# Editing a nanobody against an immunity protein 63 domain

The target is an immunity protein 63 domain-containing protein from Chryseotalea sp. WA131a.

Target sequence: MPTLNPDDLQKRLVTKLRKVNGDIELLPEINHSNDFAKPFIELDGHGYNYVCRERGEEIFRKMPFDIDELLYEVFDNLTFEMATKWEVQNRKENEDFRLQLFAKQVDLMTTINADFGQRINNKLQRILKFQPLTS

Starting nanobody, numbered sequentially along its chain: QVQLQESGGGSVQAGGSLRLSCVASGSKFRINSTDWYRQAPGKQRELVAGITSDGTTNYGDFVKGRFTISRDNAKNTVYLQMDSLKPEDTAVYYCAALTLPYDGRPARYWGHGTQVTVSS

Predicted starting complex, target first:
């Protein structure tokens, strides 16, 4: 499958971000790498790459098979950032902060795409199995 | 894996100031947010302040403008400037960090704590 051109990819990203009223500045740059820990997208002959680098270290590189998987990875990251900011602003002092944060991220992902919501919820529930909530 | 180390605690008279530092180390990590908590003997842990990687802050109600959280990205350090200290601020202060979701998982890490003692 050929990759989308950068303009069409940008339109897809903007469309999904608008569903959750996200700040346009949260979007990854396309074909513009950085080294300050903001994930970015590279389009090359192998397809899509979703990359994060910081201080000369590649934190991750993901190679989604298609546009839907790329969008999932991008919005997993963006909704986590949004949920973190929201949770810090709405923190309940007597509660494990992950309760509100994870619930908010699931809500954001579900608003973007119902399958994204299910997938992220499953991921977050597995995390909580390893590191249970503290009350 | 991320390790957090607090420093800057100590003893001070009421009305004084202290600056706590929380230094993060490790590899293949990105910190999404850092918080300061405190716990006095026999009391529940309570939030003092939090800061996100983009600089959004939150403070516990008891802070009332006396404390300021800040970060220095170059040093991978988060600070808590504590002014107008009161005996009620006596506690062990802990930093905690939330890492970003990578192929690993969002995870929360805690420091070992630093004692703050405020005498009247």
């Amino acid at each position: 499958m050929p990759t989308l051109n950068p303009d069409d990819l940008q339109k897809r990203l903007v469309t999904k971000l608008r569903k959750v009223n996200g700040d346009i500045e949260l979007l990854p740059e396309i074909n513009h790498s950085n080294d300050f820990a903001k994930p970015f997208i590279e389009l090359d002959g192998h397809g899509y790459n979703y990359v994060c680098r910081e201080r000369g270290e590649e934190i991750f590189r993901k190679m989604p098979f298609d546009i839907d998987e790329l969008l999932y990875e991008v919005f997993d990251n963006l909704t986590f950032e949004m949920a973190t900011k929201w949770e810090v602003q709405n923190r309940k002092e007597n509660e494990d902060f992950r309760l509100q944060l994870f619930a908010k991220q699931v809500d954001l992902m579900t608003t973007i795409n119902a399958d994204f919501g299910q997938r992220i919820n499953n991921k977050l529930q597995r995390i909580l199995k390893f590191q249970p909530l503290t009350s | 894996q991320v390790q957090l180390q607090e420093s800057g605690g100590g003893s001070v008279q009421a009305g004084g100031s202290l600056r706590l530092s929380c230094v993060a180390s490790g590899s293949k990590f990105r910190i999404n947010s850092t918080d300061w908590y405190r716990q006095a003997p026999g009391k529940q842990r309570e939030l003092v302040a939090g800061i996100t990687s983009d600089g959004t802050t939150n403070y516990g109600d008891f802070v009332k403008g006396r404390f300021t959280i800040s970060r220095d990205n170059a040093k991978n350090t988060v600070y808590l400037q504590m002014d107008s200290l009161k005996p009620e601020d006596t506690a062990v202060y802990y930093c905690a960090a939330l890492t970003l979701p990578y192929d690993g998982r969002p995870a929360r890490y805690w420091g070992h704590g630093t004692q703050v003692t405020v005498s009247s």

All structures and binding effects here are model predictions, so experiments might show something different.

## Round 1: Positions 30 and 98

Does changing the nanobody's Arg30 to Ile and Leu98 to Tyr sacrifice predicted binding strength?

Result: Yes, and the starting design remains the reference.

In CDR1, Arg30 normally forms a salt bridge with target Glu81 and a hydrogen bond to target Ala37's backbone. Isoleucine can make neither. In CDR3, tyrosine brings bulk and a hydroxyl to a site against target Phe80 and Phe97. The variant has no reliable pose, and either edit could be responsible.

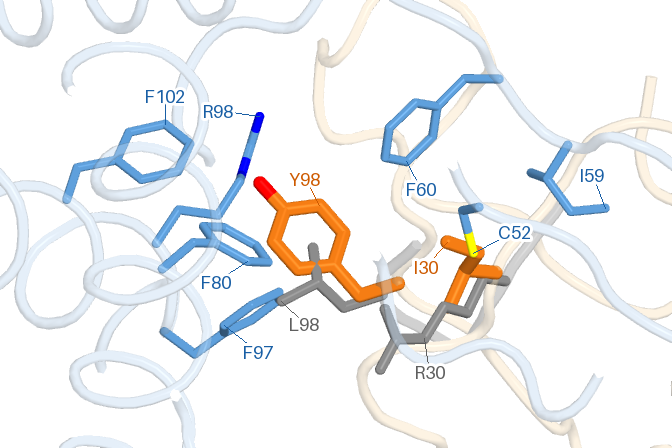
Arg30 to Ile and Leu98 to Tyr near target Phe60, Phe80 and Phe97, with old side chains gray, new ones orange and target residues blue. These views use one predicted model apiece and draw its polar contacts as dashes; only those that persist from model to model count as bonds in the text.

## Round 2: Positions 30 and 100

Quick check on Arg30 to Gln with Leu100 to Glu: predicted gain, loss, or wash?

Result: Loss.

Glutamine lacks the charge for Arg30's salt bridge, while glutamate puts a charge where CDR3's Leu100 lay against target Phe80. With the binding geometry uncertain, neither edit can be singled out. Both are dropped.

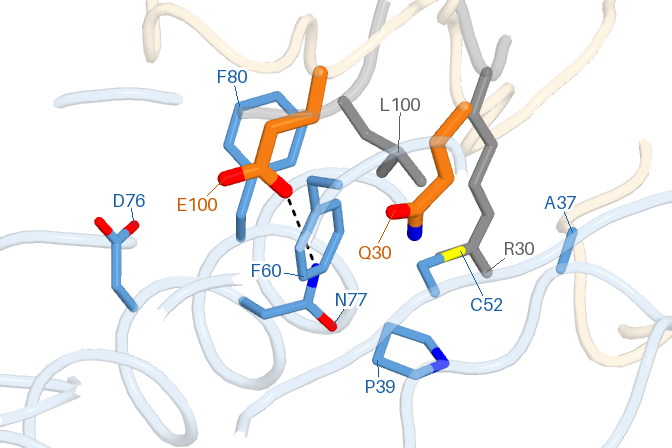
Arg30 to Gln and Leu100 to Glu, with target Ala37, Pro39 and Phe80.

## Round 3: Position 98

Does the Leu98 to Phe variant gain or lose modelled affinity?

Result: It loses affinity, and the reference stands.

Phenylalanine is hydrophobic, like the leucine that meets target Phe80 and Phe97, yet no dependable pose emerges. Its larger, rigid ring may fit this site less comfortably.

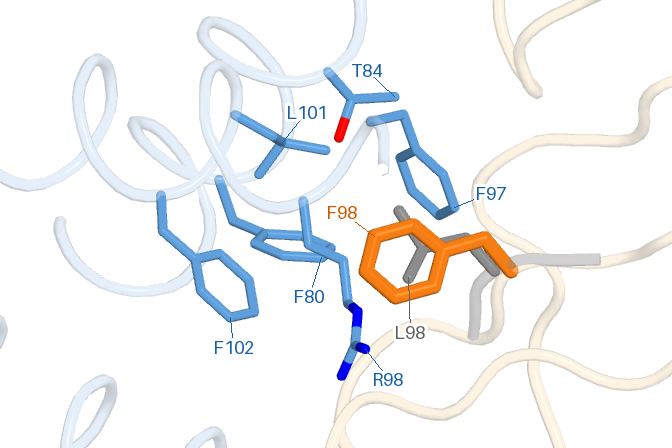
Leu98 to Phe beside target Phe80, Phe97 and Phe102.

## Round 4: Positions 98 and 107

Is binding predicted to get worse or better with Leu98 to Phe plus Ala107 to Leu?

Result: Better, most likely. This becomes the reference.

In CDR3, Ala107 only grazed target Gln131, whereas leucine reaches target Ile127, Phe130 and Gln131. Phe98 keeps leucine's partners and adds target Arg98, Leu101 and Phe102. Since Phe98 alone fared worse, the gain points to Leu107, probably through covering more hydrophobic surface.

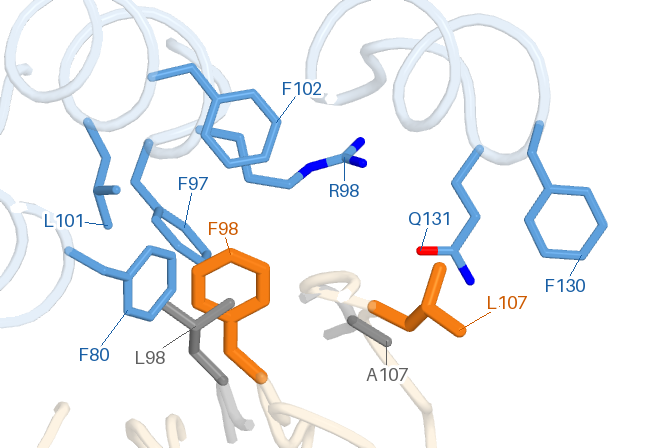
Leu98 to Phe and Ala107 to Leu, with target Phe80, Phe97, Phe130 and Gln131.

## Round 5: Position 58

Does Asn58 to Ser cost any computed binding strength?

Result: No, strength is roughly preserved, and the reference keeps Asn58.

Both side chains rest against target Val88 from CDR2. Exchanging one small polar residue for another apparently changes little beside this nonpolar partner.

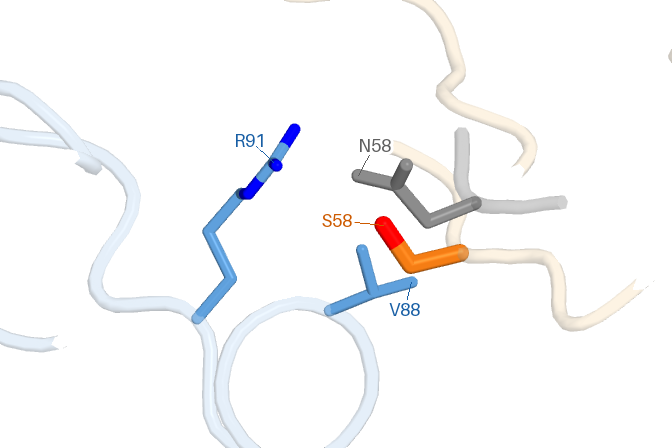
Asn58 to Ser near target Val88 and Arg91.

## Round 6: Positions 52 and 108

Thr52 to Ala with Arg108 to Ser: gain, loss, or wash in the prediction?

Result: A large loss, so neither edit is kept.

CDR2's Thr52 touches target Val88, while CDR3's Arg108 lies against target Phe97 and forms a salt bridge with target Asp96. Shortening both plausibly removes support at separate sites, but the model cannot place this variant with confidence.

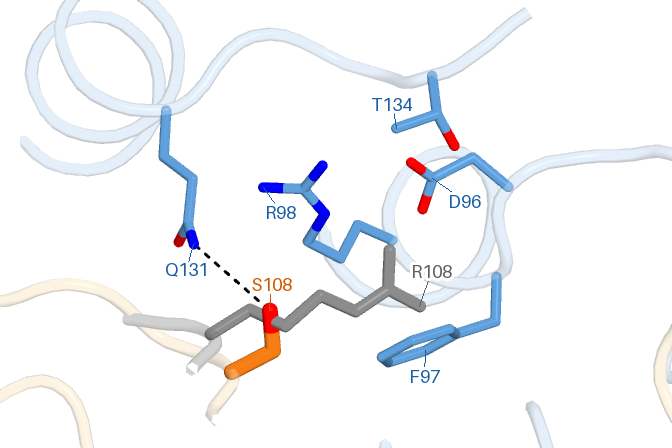
Arg108 to Ser, with target Asp96, Phe97 and Arg98.

## Round 7: Position 108

Does the Arg108 to Leu variant gain or lose predicted affinity?

Result: It gains affinity and becomes the reference.

Leucine gives up the salt bridge to target Asp96 but retains the contact with target Phe97 and the backbone hydrogen bond to target Gln131. It also removes a positive charge from beside target Arg98. Nonpolar packing without that repulsion seems to be worth more than the salt bridge.

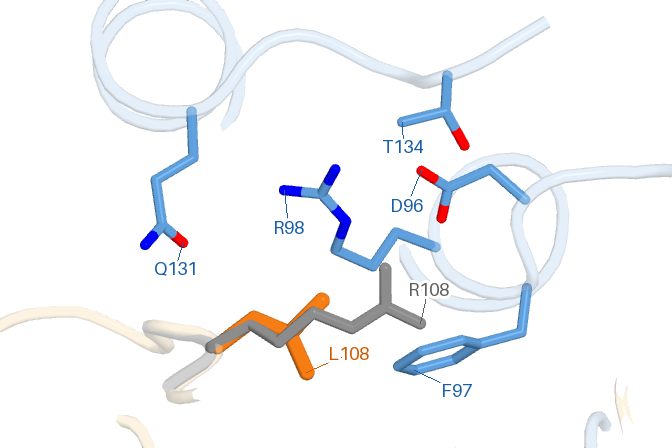
Arg108 to Leu, with target Asp96, Phe97, Arg98 and Gln131.

## Round 8: Position 99

Should we expect worse or better binding from Thr99 to Phe?

Result: Worse, most likely. Thr99 stays.

Neither side chain makes lasting contact with the target from this CDR3 position. Elsewhere, CDR2 gains contacts and the nanobody's Lys28 loses a backbone hydrogen bond to target Glu57. The cause is unclear and may be indirect.

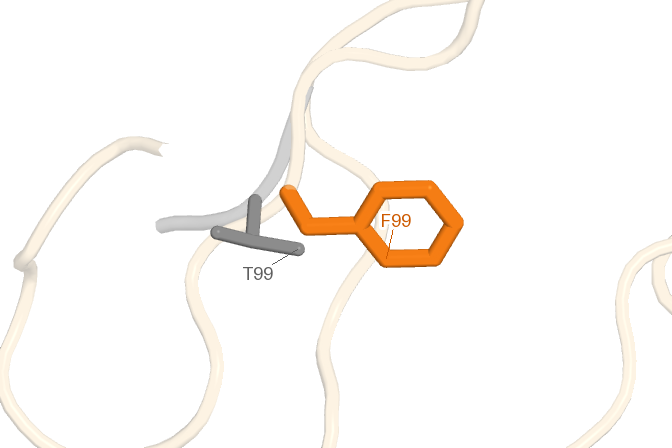
Thr99 to Phe, with no target residue close enough to draw.

## Round 9: Position 98

Does changing Phe98 back to Leu sacrifice predicted strength?

Result: No, strength improves greatly, giving a new reference.

Leucine gives up the ring's contacts with target Arg98, Leu101 and Phe102, keeping target Phe80 and Phe97. Meanwhile, the nanobody's Leu107 reaches target Ile127 and its Leu108 reaches target Arg98. As in round 3, leucine beats phenylalanine, perhaps by letting CDR3 settle better. Touching more residues need not mean fitting well.

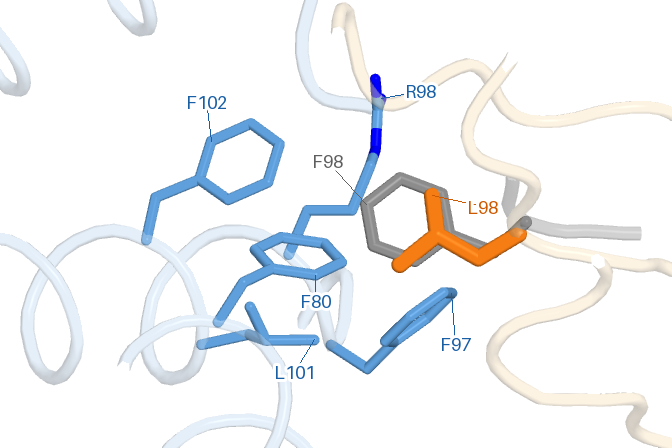
Phe98 to Leu among target Phe80, Phe97, Leu101 and Phe102.

## Round 10: Positions 33 and 108

Quick check on Ser33 to Phe with Leu108 to Gly: modelled gain, loss, or wash?

Result: A large loss. The reference is unchanged.

CDR1's Ser33 only brushed target Thr84, while phenylalanine sits against target Thr84, Val88 and Phe97. Glycine, however, loses Leu108's hold on target Phe97, Arg98 and Gln131. That is a plausible cause, although the new ring is never tested alone.

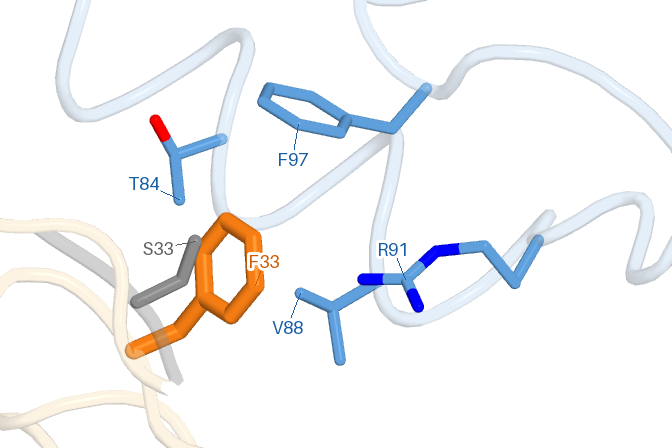
Ser33 to Phe, with target Thr84, Val88 and Phe97.

## Round 11: Position 30

Does the Arg30 to Lys variant gain or lose computed affinity?

Result: It loses affinity, so the reference keeps Arg30.

By now, Arg30 lies against target Cys52 and hydrogen-bonds to target Asn77. Lysine makes neither contact and just skims target Ala37. Positive charge alone therefore seems insufficient to replace arginine in this design.

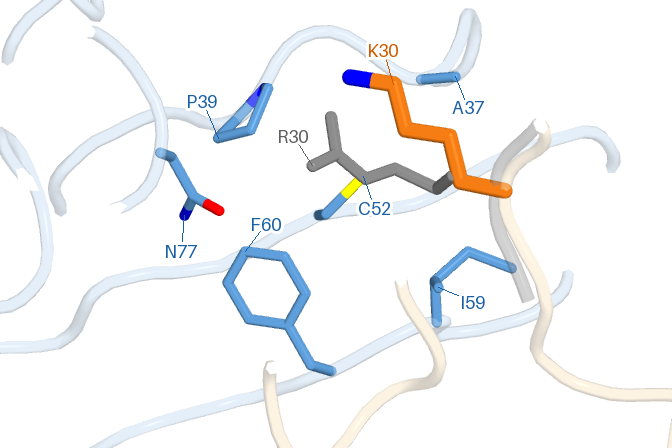
Arg30 to Lys near target Ala37, Cys52 and Asn77.

## Round 12: Position 108

Does modelled binding get worse or better with Leu108 to Asp?

Result: Much worse, most likely, and Leu108 stays.

Aspartate might seem a good partner for target Arg98, but no convincing pose results. Like serine and glycine, it lacks the nonpolar reach that leucine and arginine offer target Phe97, which may explain the pattern here.

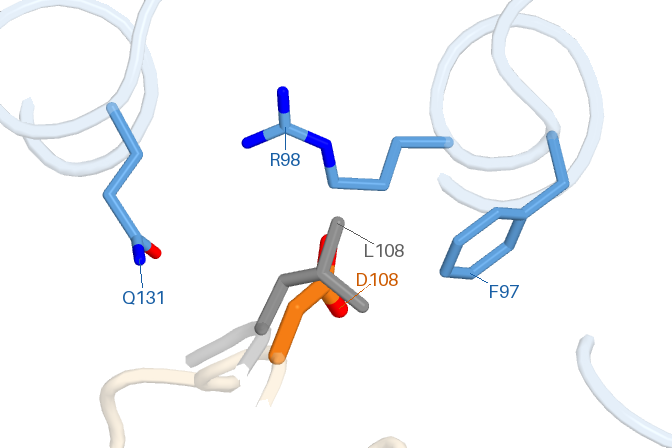
Leu108 to Asp beside target Phe97, Arg98 and Gln131.

## Round 13: Position 56

Does Thr56 to Ile give up any predicted strength?

Result: No, strength is about the same. The reference keeps Thr56.

This CDR2 residue trades contact with target Gln89 for contact with target Lys85. Both are polar helix residues, so extra hydrophobicity may have little to offer.

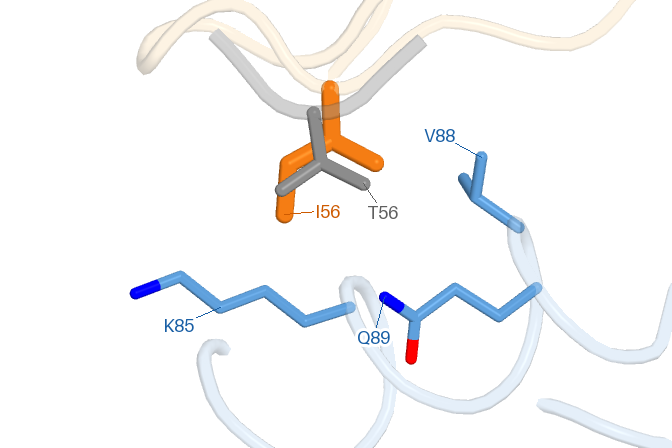
Thr56 to Ile, with target Lys85, Val88 and Gln89.

## Round 14: Position 102

Tyr102 to Leu: computed gain, loss, or wash?

Result: Loss, and Tyr102 is retained.

Both CDR3 side chains meet target Ile59 and Phe60, and the variant even adds a backbone hydrogen bond to target Lys62. The contacts do not explain the drop, though a broad aromatic ring may cover this strand surface better.

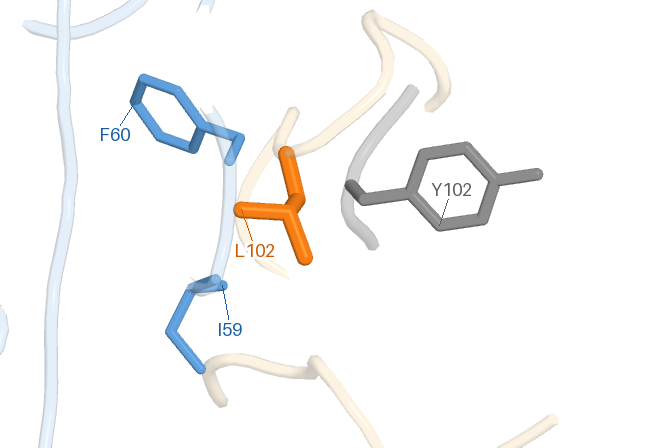
Tyr102 to Leu against target Ile59 and Phe60.

## Round 15: Positions 28, 30, 58 and 100

Is affinity predicted to rise or fall with Lys28 to Phe, Arg30 to Glu, Asn58 to Val and Leu100 to Lys?

Result: It rises, and all four edits enter the reference.

In CDR1, Phe28 rests on target Glu57, which lysine hardly reached. Val58 trades a hydrogen bond to target Val88's backbone for packing against both target Val88 and Arg91.

The other edits look less helpful. Glu30 loses arginine's contacts and sits near the like charge of target Glu54. Lys100 largely lets go of target Phe80, though the nanobody's Pro101 now meets that ring. Improved packing may outweigh these costs, but no single edit can take credit.

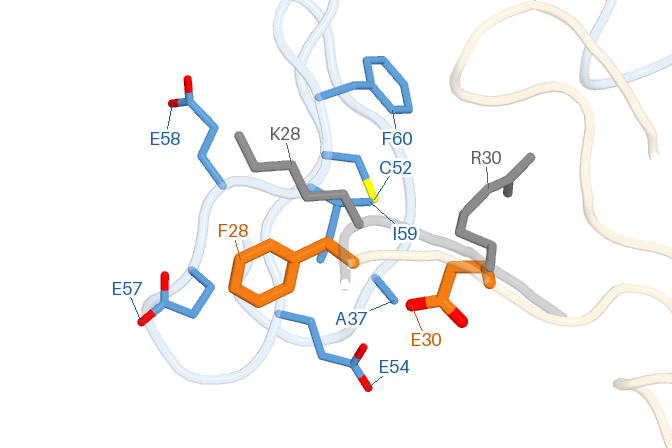
Arg30 to Glu and Lys28 to Phe near target Cys52, Glu54 and Glu57.

## Round 16: Positions 52, 56, 58 and 104

Should binding be expected to worsen or improve with Thr52 to Tyr, Thr56 to Gln, Val58 to Leu and Gly104 to Ala?

Result: It most likely worsens sharply, so the reference stands.

All three enlarged CDR2 residues still touch target Val88. Tyr52 gains a hydrogen bond to target Arg91, while Leu58 loses contact with it. In CDR3, Ala104 loses glycine's backbone hydrogen bond to target Lys123, and the nanobody's Tyr102 leaves target Pro39, Cys52 and Asn77. Crowding in CDR2 or a reshaped CDR3 could be responsible.

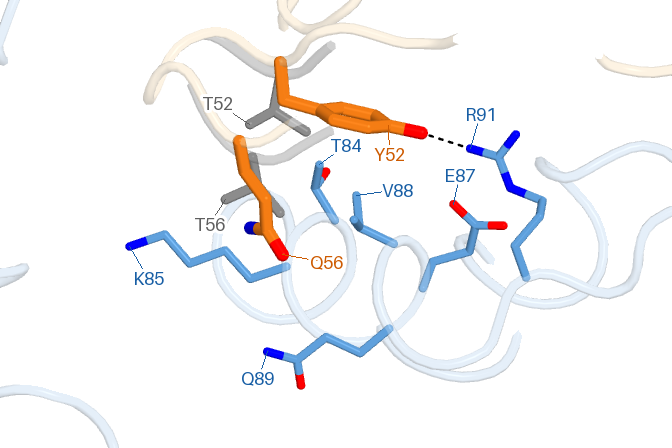
Thr52 to Tyr and Thr56 to Gln, with target Thr84, Val88 and Arg91.

## Round 17: Position 101

Does Pro101 to Asp sacrifice modelled binding strength?

Result: No, strength is roughly preserved. Pro101 stays in the reference.

Proline lies against target Asp76, Asn77 and Phe80, whereas aspartate finds no stable partner. The nanobody's Phe29 picks up target Pro39, Cys52 and Phe60, which may offset that loss and weaker contact around target Thr84.

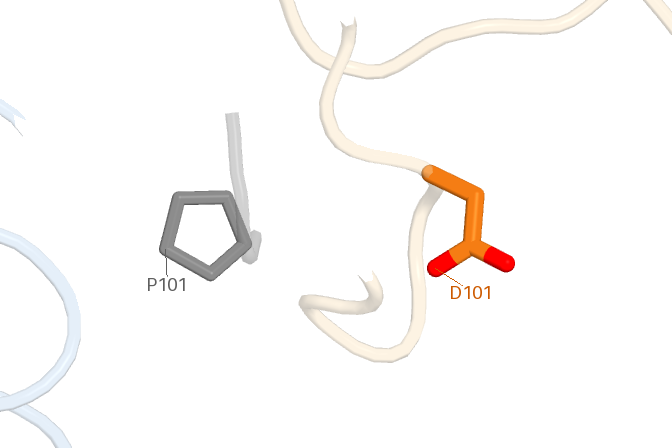
Pro101 to Asp, with the old binder laid onto the new pose and no target residue close enough to draw.

## What this target wants

The best design comes from round 15, with a confidently modelled interface and far better predicted binding than the start. It carries Lys28 to Phe, Arg30 to Glu, Asn58 to Val, Leu100 to Lys, Ala107 to Leu and Arg108 to Leu.

Final sequence: QVQLQESGGGSVQAGGSLRLSCVASGSFFEINSTDWYRQAPGKQRELVAGITSDGTTVYGDFVKGRFTISRDNAKNTVYLQMDSLKPEDTAVYYCAALTKPYDGRPLLYWGHGTQVTVSS

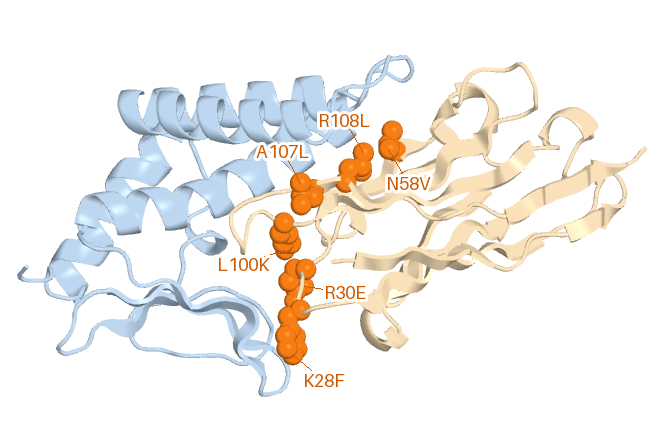
The final complex, with the target pale blue, the binder pale orange and side chains that differ from the start as orange spheres.

The predictions most clearly favor well-fitted leucines in CDR3: Leu98 against target Phe80 and Phe97, Leu107 against target Phe130 and Gln131, and Leu108 against target Phe97 and Arg98. They also prefer the nanobody's aromatic Tyr102 to leucine beside target Phe60.

Around target Val88, the models support compact residues at binder positions 52, 56 and 58, though the evidence rests partly on combined edits. The final interface also retains binder Asn32's hydrogen bond to target Thr84, Asp35's salt bridge to target Arg91 and Gly104's backbone bond to target Lys123, none tested alone.

The predictions argue against aromatic rings at binder position 98, phenylalanine at 99, lysine in place of Arg30, and tiny or short polar residues at 108. On this target, they favor nonpolar side chains of the right size over extra bulk.